The target is the NIF system FeS cluster assembly NifU N-terminal domain-containing protein from Pseudomonadota.

Target sequence: MDYESEVKQRFLSPNRVKSFEEGIAGVVSGESSDRTLNVWVRFQVQVINGLIRTIRFNVYGCPYTVAAVDWAAEWLEGRETGALLDLGMIDRRKELGVPVDRLGKLLLIEDAAAACQKKLERLTTQDGN

Starting nanobody, numbered sequentially along the chain: QVQLQESGGGLVQAGGSLRLSCAASGSISDAIQVGWYRQAPGKQRELVAAIDGDGEIMYANSVKGRFTISRDNAANTVYLQMNSLKPEDTAVYYCNVFELDEGDSPHEYWGQGTQVTVSS

Structure prediction before any mutation:
């Protein structure tokens, strides 16, 4: 299998990002998985003043999935939390060099980010501020 | 749960070969990734080679062409054949298996590691 240059570069970098410790303020975790597609993705997002200050991820999946998750984390960092619902991974497919038969894996990345946003909404509701 | 035990490490001269084995206590046929990582003193653990759930094989650039990963699902074993070893390959090598159960819950397993030392 031949990968696009950018996908190969992102995949081949040793890019296991360590998780945040539990209970650190402003950090939420969101994940998605599908055993038929052989994907598991988790984002952990630290939010300060409505901005994504730091994002970390863990991923198991094909090289295209790993590269796409890495791209998504880079794109999200520094943006407002609304970006978690605005990744547009399908629109990025050709740019990232991801084959059409891997589109379902890209949607799982969007789902993991959306799970983070859902948990952020719970935190603002439970805080009572 | 699944336990992983590495074997086959040891001391070898540069240019030599070793074959690592990772025996799993349970089935690994449905794992979404099986693989080998390594950690040298003072460095972070890094991917060496992996087989994903679609059967695609991935290698770190530093080992490509020299190392070969394989698996035997009937024996619940993952192998790493290491040829043309260099002193830079000196590290503790860890077996890793990642799977999703029928409820899509993640299970990550690591072995305790086997030392590979390559002398010049």
């Amino acid at each position: 299998m031949d990968y696009e240059s950018e996908v190969k570069q992102r995949f081949l970098s040793p890019n296991r990002v360590k998780s945040f410790e539990e209970g650190i303020a402003g950090v939420v975790s969101g994940e998605s998985s599908d055993r038929t597609l052989n994907v598991w993705v988790r984002f952990q997002v630290q939010v300060i003043n409505g901005l994504i200050r730091t994002i970390r991820f863990n991923v198991y999946g094909c090289p295209y999935t790993v590269a796409a998750v890495d791209w998504a984390a880079e794109w999200l960092e520094g943006r407002e939390t609304g970006a978690l619902l605005d990744l547009g991974m399908i629109d990025r497919r050709k740019e990232l060099g991801v084959p059409v038969d891997r589109l379902g894996k890209l949607l799982l990345i969007e789902d993991a980010a959306a799970a983070c946003q859902k948990k952020l909404e719970r935190l603002t509701t439970q805080d009572g501020n | 749960q699944v336990q992983l035990q590495e074997s086959g490490g040891g001391l070898v001269q540069a240019g030599g070969s070793l074959r690592l084995s990772c025996a799993a206590s349970g089935s690994i046929s449905d794992a979404i990734q099986v693989g080998w990582y390594r950690q040298a003193p003072g460095k972070q653990r890094e991917l060496v080679a992996a087989i994903d759930g679609d059967g695609e094989i991935m290698y770190a650039n530093s080992v490509k062409g020299r190392f070969t990963i394989s698996r035997d699902n009937a024996a619940n074993t993952v192998y790493l054949q290491m040829n043309s070893l260099k002193p830079e390959d000196t590290a503790v090598y860890y077996c890793n298996v990642f799977e999703l159960d029928e409820g899509d819950s993640p299970h990550e397993y690591w072995g305790q590691g086997t030392q590979v030392t390559v002398s010049s």

All structures and binding changes described here were computed, and none was measured.

The change N96I was predicted to make the nanobody bind the target about as well as before. Asn96, in CDR3, only grazed the target's Tyr60, whereas isoleucine rested against it. A nonpolar side chain can suit an aromatic neighbor, but this extra contact apparently added little, and the starting design remained the parent.

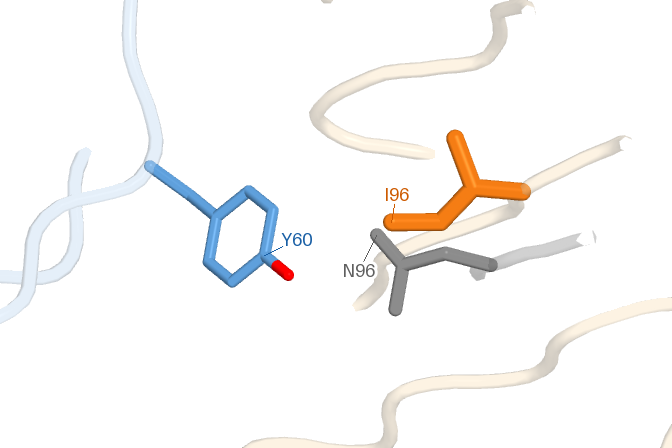
N96I is shown beside the target's Tyr60, with the old side chain in gray, the new one in orange and target residues in blue. Each close-up shows one of several predicted models, with close polar atoms joined by dashes; the text goes by what most predictions agree on, which may be fewer bonds.

Our model estimated that F98Y/D101N greatly diminished binding. In the parent's CDR3, Phe98 lay against the target's Trp40 and Tyr60, while Asp101 just brushed the target's Arg35. The mutant could not be placed reliably on the target. An added hydroxyl among aromatic rings or a lost negative charge near an arginine could each have been costly, and this pair did not distinguish them.

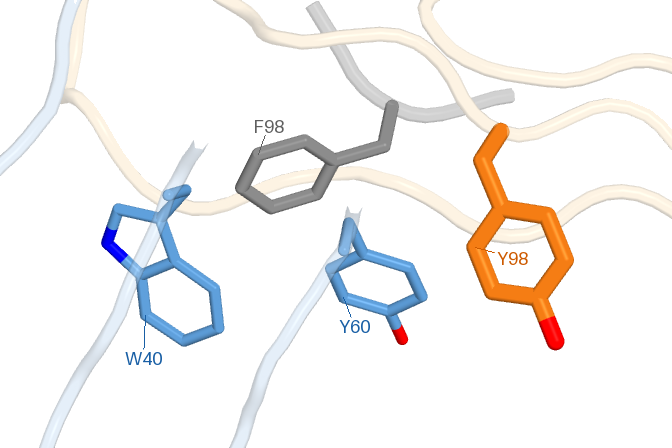
F98Y is shown with the target's Trp40 and Tyr60.

The N96H mutant was predicted to be a stronger binder than the parent. Where asparagine had hardly reached the target's Tyr60, histidine both packed against it and formed a hydrogen bond with it. Isoleucine had supplied packing alone, so the advantage probably came from a flat ring that also carries polar nitrogens. This mutant became the parent.

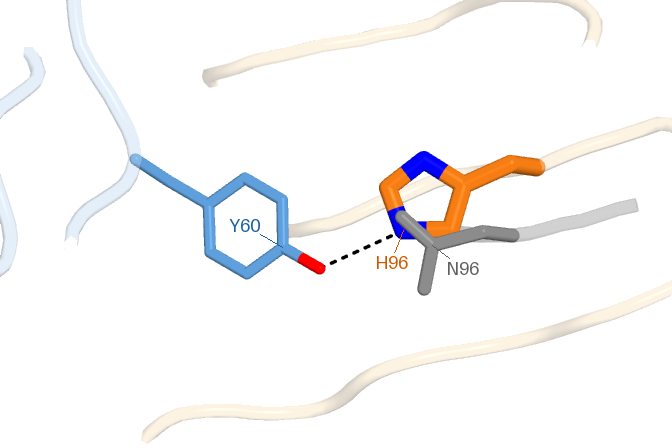
N96H is shown with the target's Tyr60.

If tested, D54Y/I57Y would be expected to come out far behind the parent. Asp54, in CDR2, had made a hydrogen bond to the target's Asn38 and a salt bridge to its Lys105. Tyrosine gave up both, instead lying against the target's Leu37, Asn38 and Lys105 and bonding to the backbone of Thr36. The binder's Asp104 also lost its packing on the target's Ser33. Position 57 made no lasting contact in either form, so losing the acid was the likelier cause, although it was not isolated.

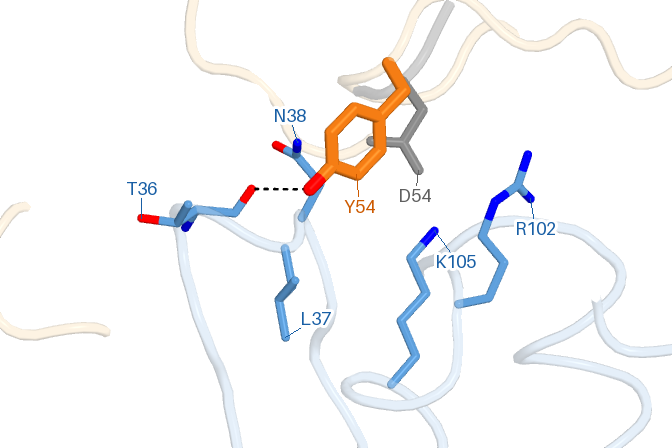
D54Y is shown with the target's Thr36, Leu37, Asn38, Arg102 and Lys105.

With D52I/H96Y, modelled binding dropped steeply. The parent's Asp52, in CDR2, sat against the target's Cys62, and its His96 held the target's Tyr60. No dependable bound structure emerged for the mutant. Branched, nonpolar isoleucine may have fitted poorly beside the cysteine's loop, or tyrosine may have been too long to replace histidine, but neither could be blamed alone.

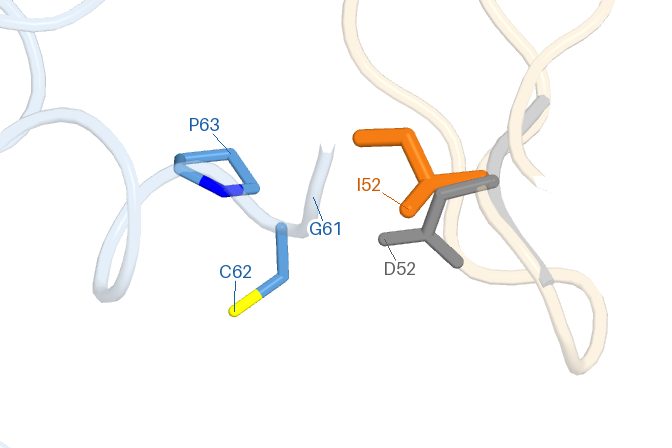
D52I is shown with the target's Gly61, Cys62 and Pro63.

For H96I/E102W, predicted binding moved sharply downward. Isoleucine removed the histidine that hydrogen-bonded to the target's Tyr60, and bulky tryptophan replaced a CDR3 glutamate that skimmed the target's Arg35. The mutant's position on the target was uncertain. Since Ile96 had been tolerated in the starting design, the size of the loss suggested that Trp102, or the combination, contributed.

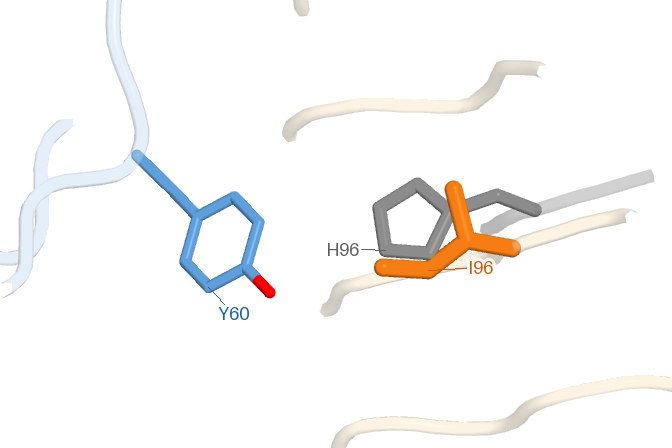
H96I is shown with the target's Tyr60.

Y59L was predicted to make little difference to how the nanobody bound. Tyr59, in CDR2, had only a glancing contact with the target's Leu12, and leucine kept no consistent contact at all. The aromatic ring seemed to contribute little at this edge of the interface, and the parent was kept.

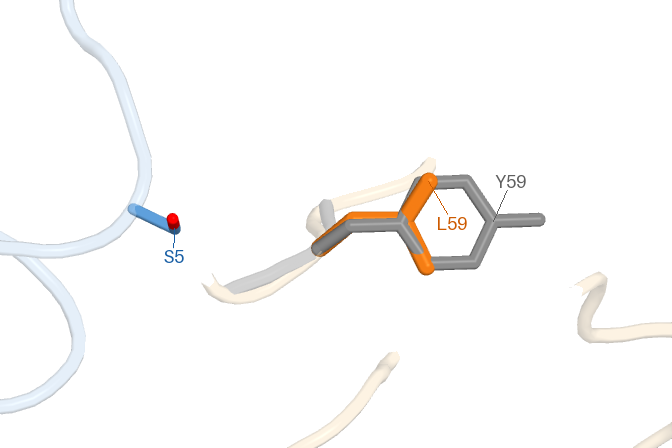
Y59L is shown near the target's Ser5, with the old binder laid onto the new pose.

The model estimated that I32H severely weakened binding. Ile32, in CDR1, had nestled against Asn38, Val39 and Tyr60 on the target's strands, and with histidine there was no convincing bound arrangement. This spot probably needed a branched, nonpolar side chain. The residue that had helped beside the target's Tyr60 from position 96 did not suit it from position 32.

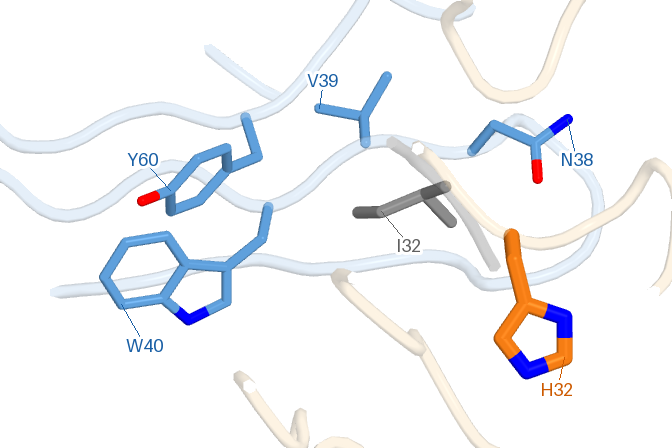
I32H is shown with the target's Asn38, Val39, Trp40 and Tyr60, with the mutant laid onto the earlier design's pose.

The D52S mutant was about equal to the parent in predicted binding. Aspartate had packed against the target's Cys62, while the shorter serine only brushed Gly61 and Cys62. Elsewhere, the binder's Glu56 gained contact with the target's Pro63, and its Asp104 lost packing on the target's Ser33. A negative charge at position 52 thus appeared dispensable, but the change was not carried forward.

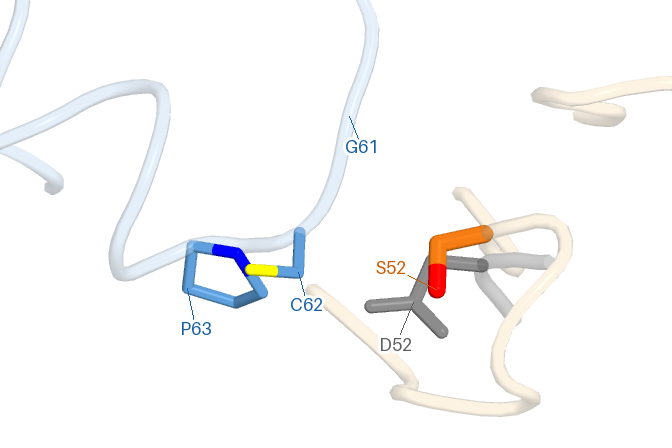
D52S is shown with the target's Gly61, Cys62 and Pro63.

In a test, F98D would be expected to trail the parent by a wide margin. It replaced the ring lying on the target's Trp40 and Tyr60 with a short, charged side chain, and the model found no reliable way to seat the mutant. Aspartate covers much less aromatic surface and is costly to remove from water, which plausibly explained the loss.

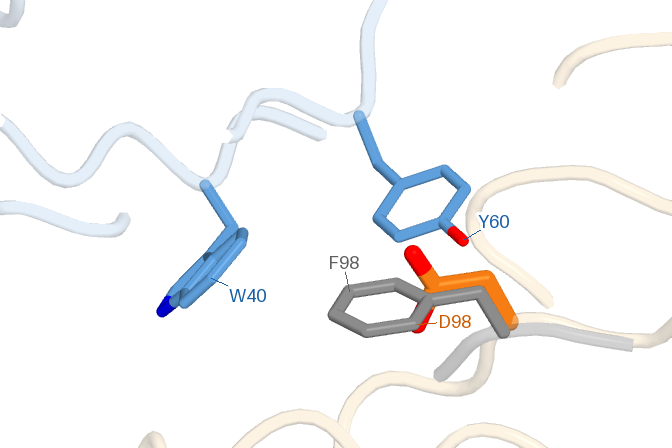
F98D is shown with the target's Trp40 and Tyr60, with the mutant laid onto the earlier design's pose.

When L100P was tried, binding fell heavily, according to the model. Leu100, in CDR3, had spanned the target's Ser33, Arg35 and Trp40, and the proline mutant had no well-defined placement. Proline has less reach, lacks a backbone amide hydrogen and restricts the chain's shape, so it may have both removed packing and distorted the loop.

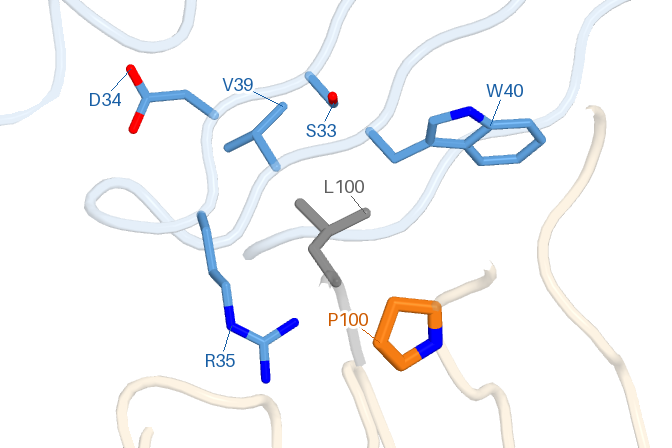
L100P is shown with the target's Ser33, Asp34, Arg35, Val39 and Trp40.

For F98Y alone, the predicted direction was steeply downward. Phenylalanine's fit against the target's Trp40 and Tyr60 gave way to an uncertain complex, although only a hydroxyl had been added. The site apparently had no room or bonding partner for that group. This change could therefore have accounted for the earlier F98Y/D101N result, leaving the effect of D101N unknown.

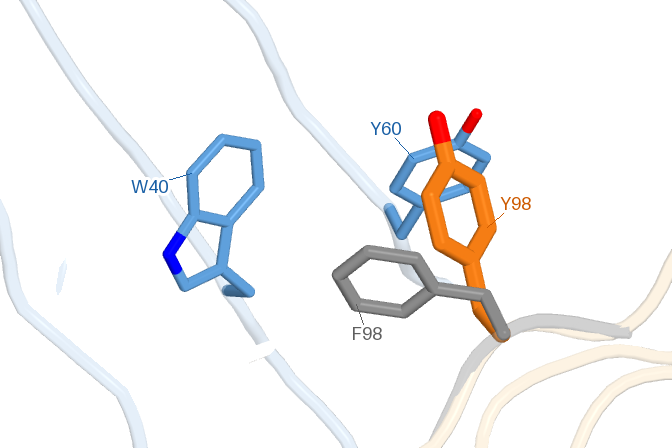
F98Y is shown with the target's Trp40 and Tyr60, with the mutant laid onto the earlier design's pose.

Y59F/E102S was predicted to leave the nanobody binding much as the parent did. Phenylalanine lost the faint contact between Tyr59 and the target's Leu12, while serine, like Glu102 before it, just grazed the target's Arg35. Both positions seemed peripheral, with little need for the hydroxyl or the acid. The parent stayed unchanged.

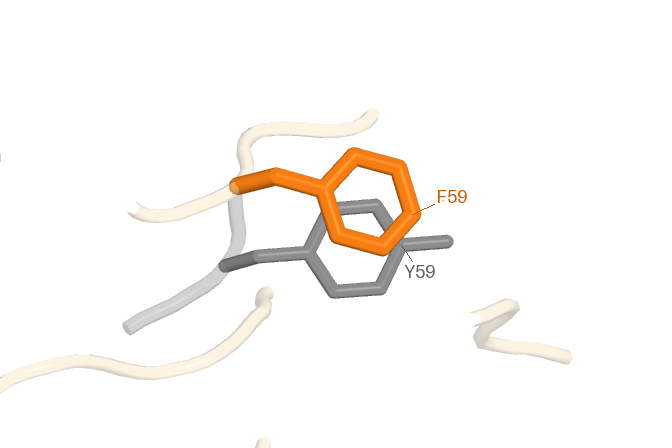
Y59F is shown with no target residue close enough to be drawn.

Our model estimated that Y59E/D104N boosted binding. Glu59 lightly touched the target's Phe11 as well as Leu12. In CDR3, Asn104 kept the aspartate's contacts: packing on the target's Ser33, a hydrogen bond from its own backbone to that serine, and another to the backbone of the target's Arg35. It also gained packing on the target's Asp34. A neutral amide probably sat more comfortably beside that acid than a second negative charge, though neither change was tried alone. Both were carried into the new parent.

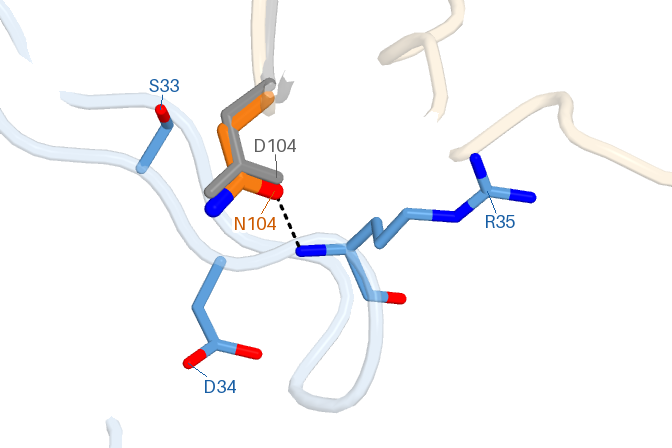
D104N is shown with the target's Ser33, Asp34 and Arg35.

The D52S mutant of this new parent was predicted to bind with roughly the same strength. Serine again exchanged aspartate's packing on the target's Cys62 for light contact with Gly61 and Cys62, and this time the binder's Asn61 settled against the target's Leu12. Similar results in two backgrounds suggested that either small polar residue would serve, and Asp52 was retained.

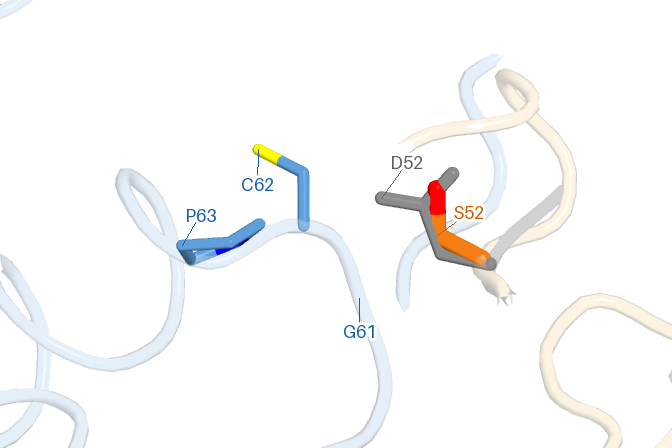
D52S is shown with the target's Gly61, Cys62 and Pro63.

Put to the test, G53L/E56T would be expected to finish well behind the parent, by a large margin. In CDR2, the backbone of Gly53 had hydrogen-bonded to the target's Asn38, whereas leucine merely leaned on it. Thr56 kept glutamate's contact with the target's Pro63 but lost the salt bridge to its Arg102. The binder's Ile32, Asp52 and Asp54 also lost, respectively, their packing on the target's Val39, packing on Cys62 and hydrogen bond to Asn38. Added bulk may have displaced the loop, but its effect could not be separated from that of the missing charge.

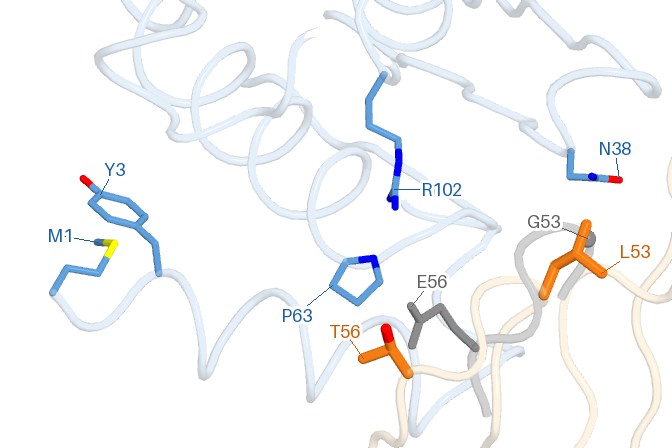
G53L/E56T is shown with the target's Met1, Tyr3, Asn38, Pro63 and Arg102.

With E56D/S105R, modelled binding rose. Asp56 preserved both the packing on the target's Pro63 and the salt bridge to its Arg102, while position 105, in CDR3, made no sustained contact as serine or arginine. The contacts did not explain the gain. A shorter acid might have held the bridge with less flexibility, or arginine might have acted indirectly. Both changes were kept.

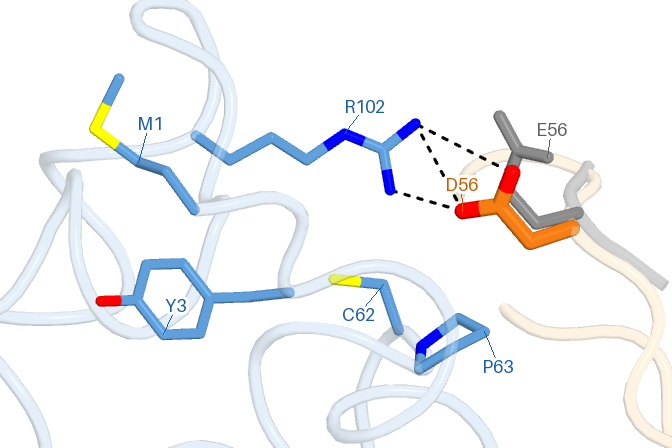
E56D is shown with the target's Met1, Tyr3, Cys62, Pro63 and Arg102.

This mutant was the best design overall, carrying E56D/Y59E/N96H/D104N/S105R. It was predicted to bind far better than the starting nanobody, with moderate confidence in the modelled interface.

Final sequence: QVQLQESGGGLVQAGGSLRLSCAASGSISDAIQVGWYRQAPGKQRELVAAIDGDGDIMEANSVKGRFTISRDNAANTVYLQMNSLKPEDTAVYYCHVFELDEGNRPHEYWGQGTQVTVSS

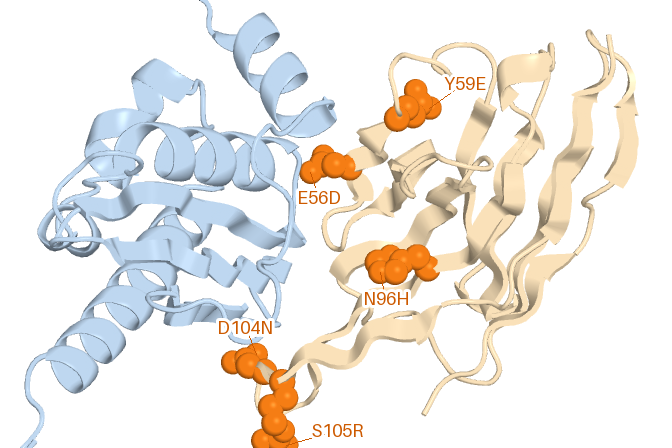
The final complex is shown with the target in pale blue, the binder in pale orange and the side chains that differ from the start as orange spheres.

The predictions favored a binder that closely covered the target's strand surface around Trp40 and Tyr60. On the binder, that meant phenylalanine at 98, branched nonpolar side chains at 32 and 100, and histidine at 96 to combine packing with a hydrogen bond. The binder's Gln33, Pro106 and Glu108 also met this aromatic patch, and its Met58 covered the target's Phe11 and Pro63, but these were never varied.

Around that core, the favored designs placed acids at binder positions 30, 54 and 56, facing the target's Arg35, Lys105 and Arg102 respectively. They kept glycine at 53 and a small polar residue at 52, and the best had neutral asparagine at 104 beside the target's Asp34. Support for positions 53, 54, 56 and 104 came only from paired changes, and position 30 was untested. Binder position 59 accepted varied side chains, and 102 accepted serine.

The clearest things to avoid, each predicted to be very damaging alone, were tyrosine or aspartate at 98, histidine at 32 and proline at 100. With less certainty, the predictions also argued against adding bulk at 53 or 102 and against giving up the CDR2 salt bridges.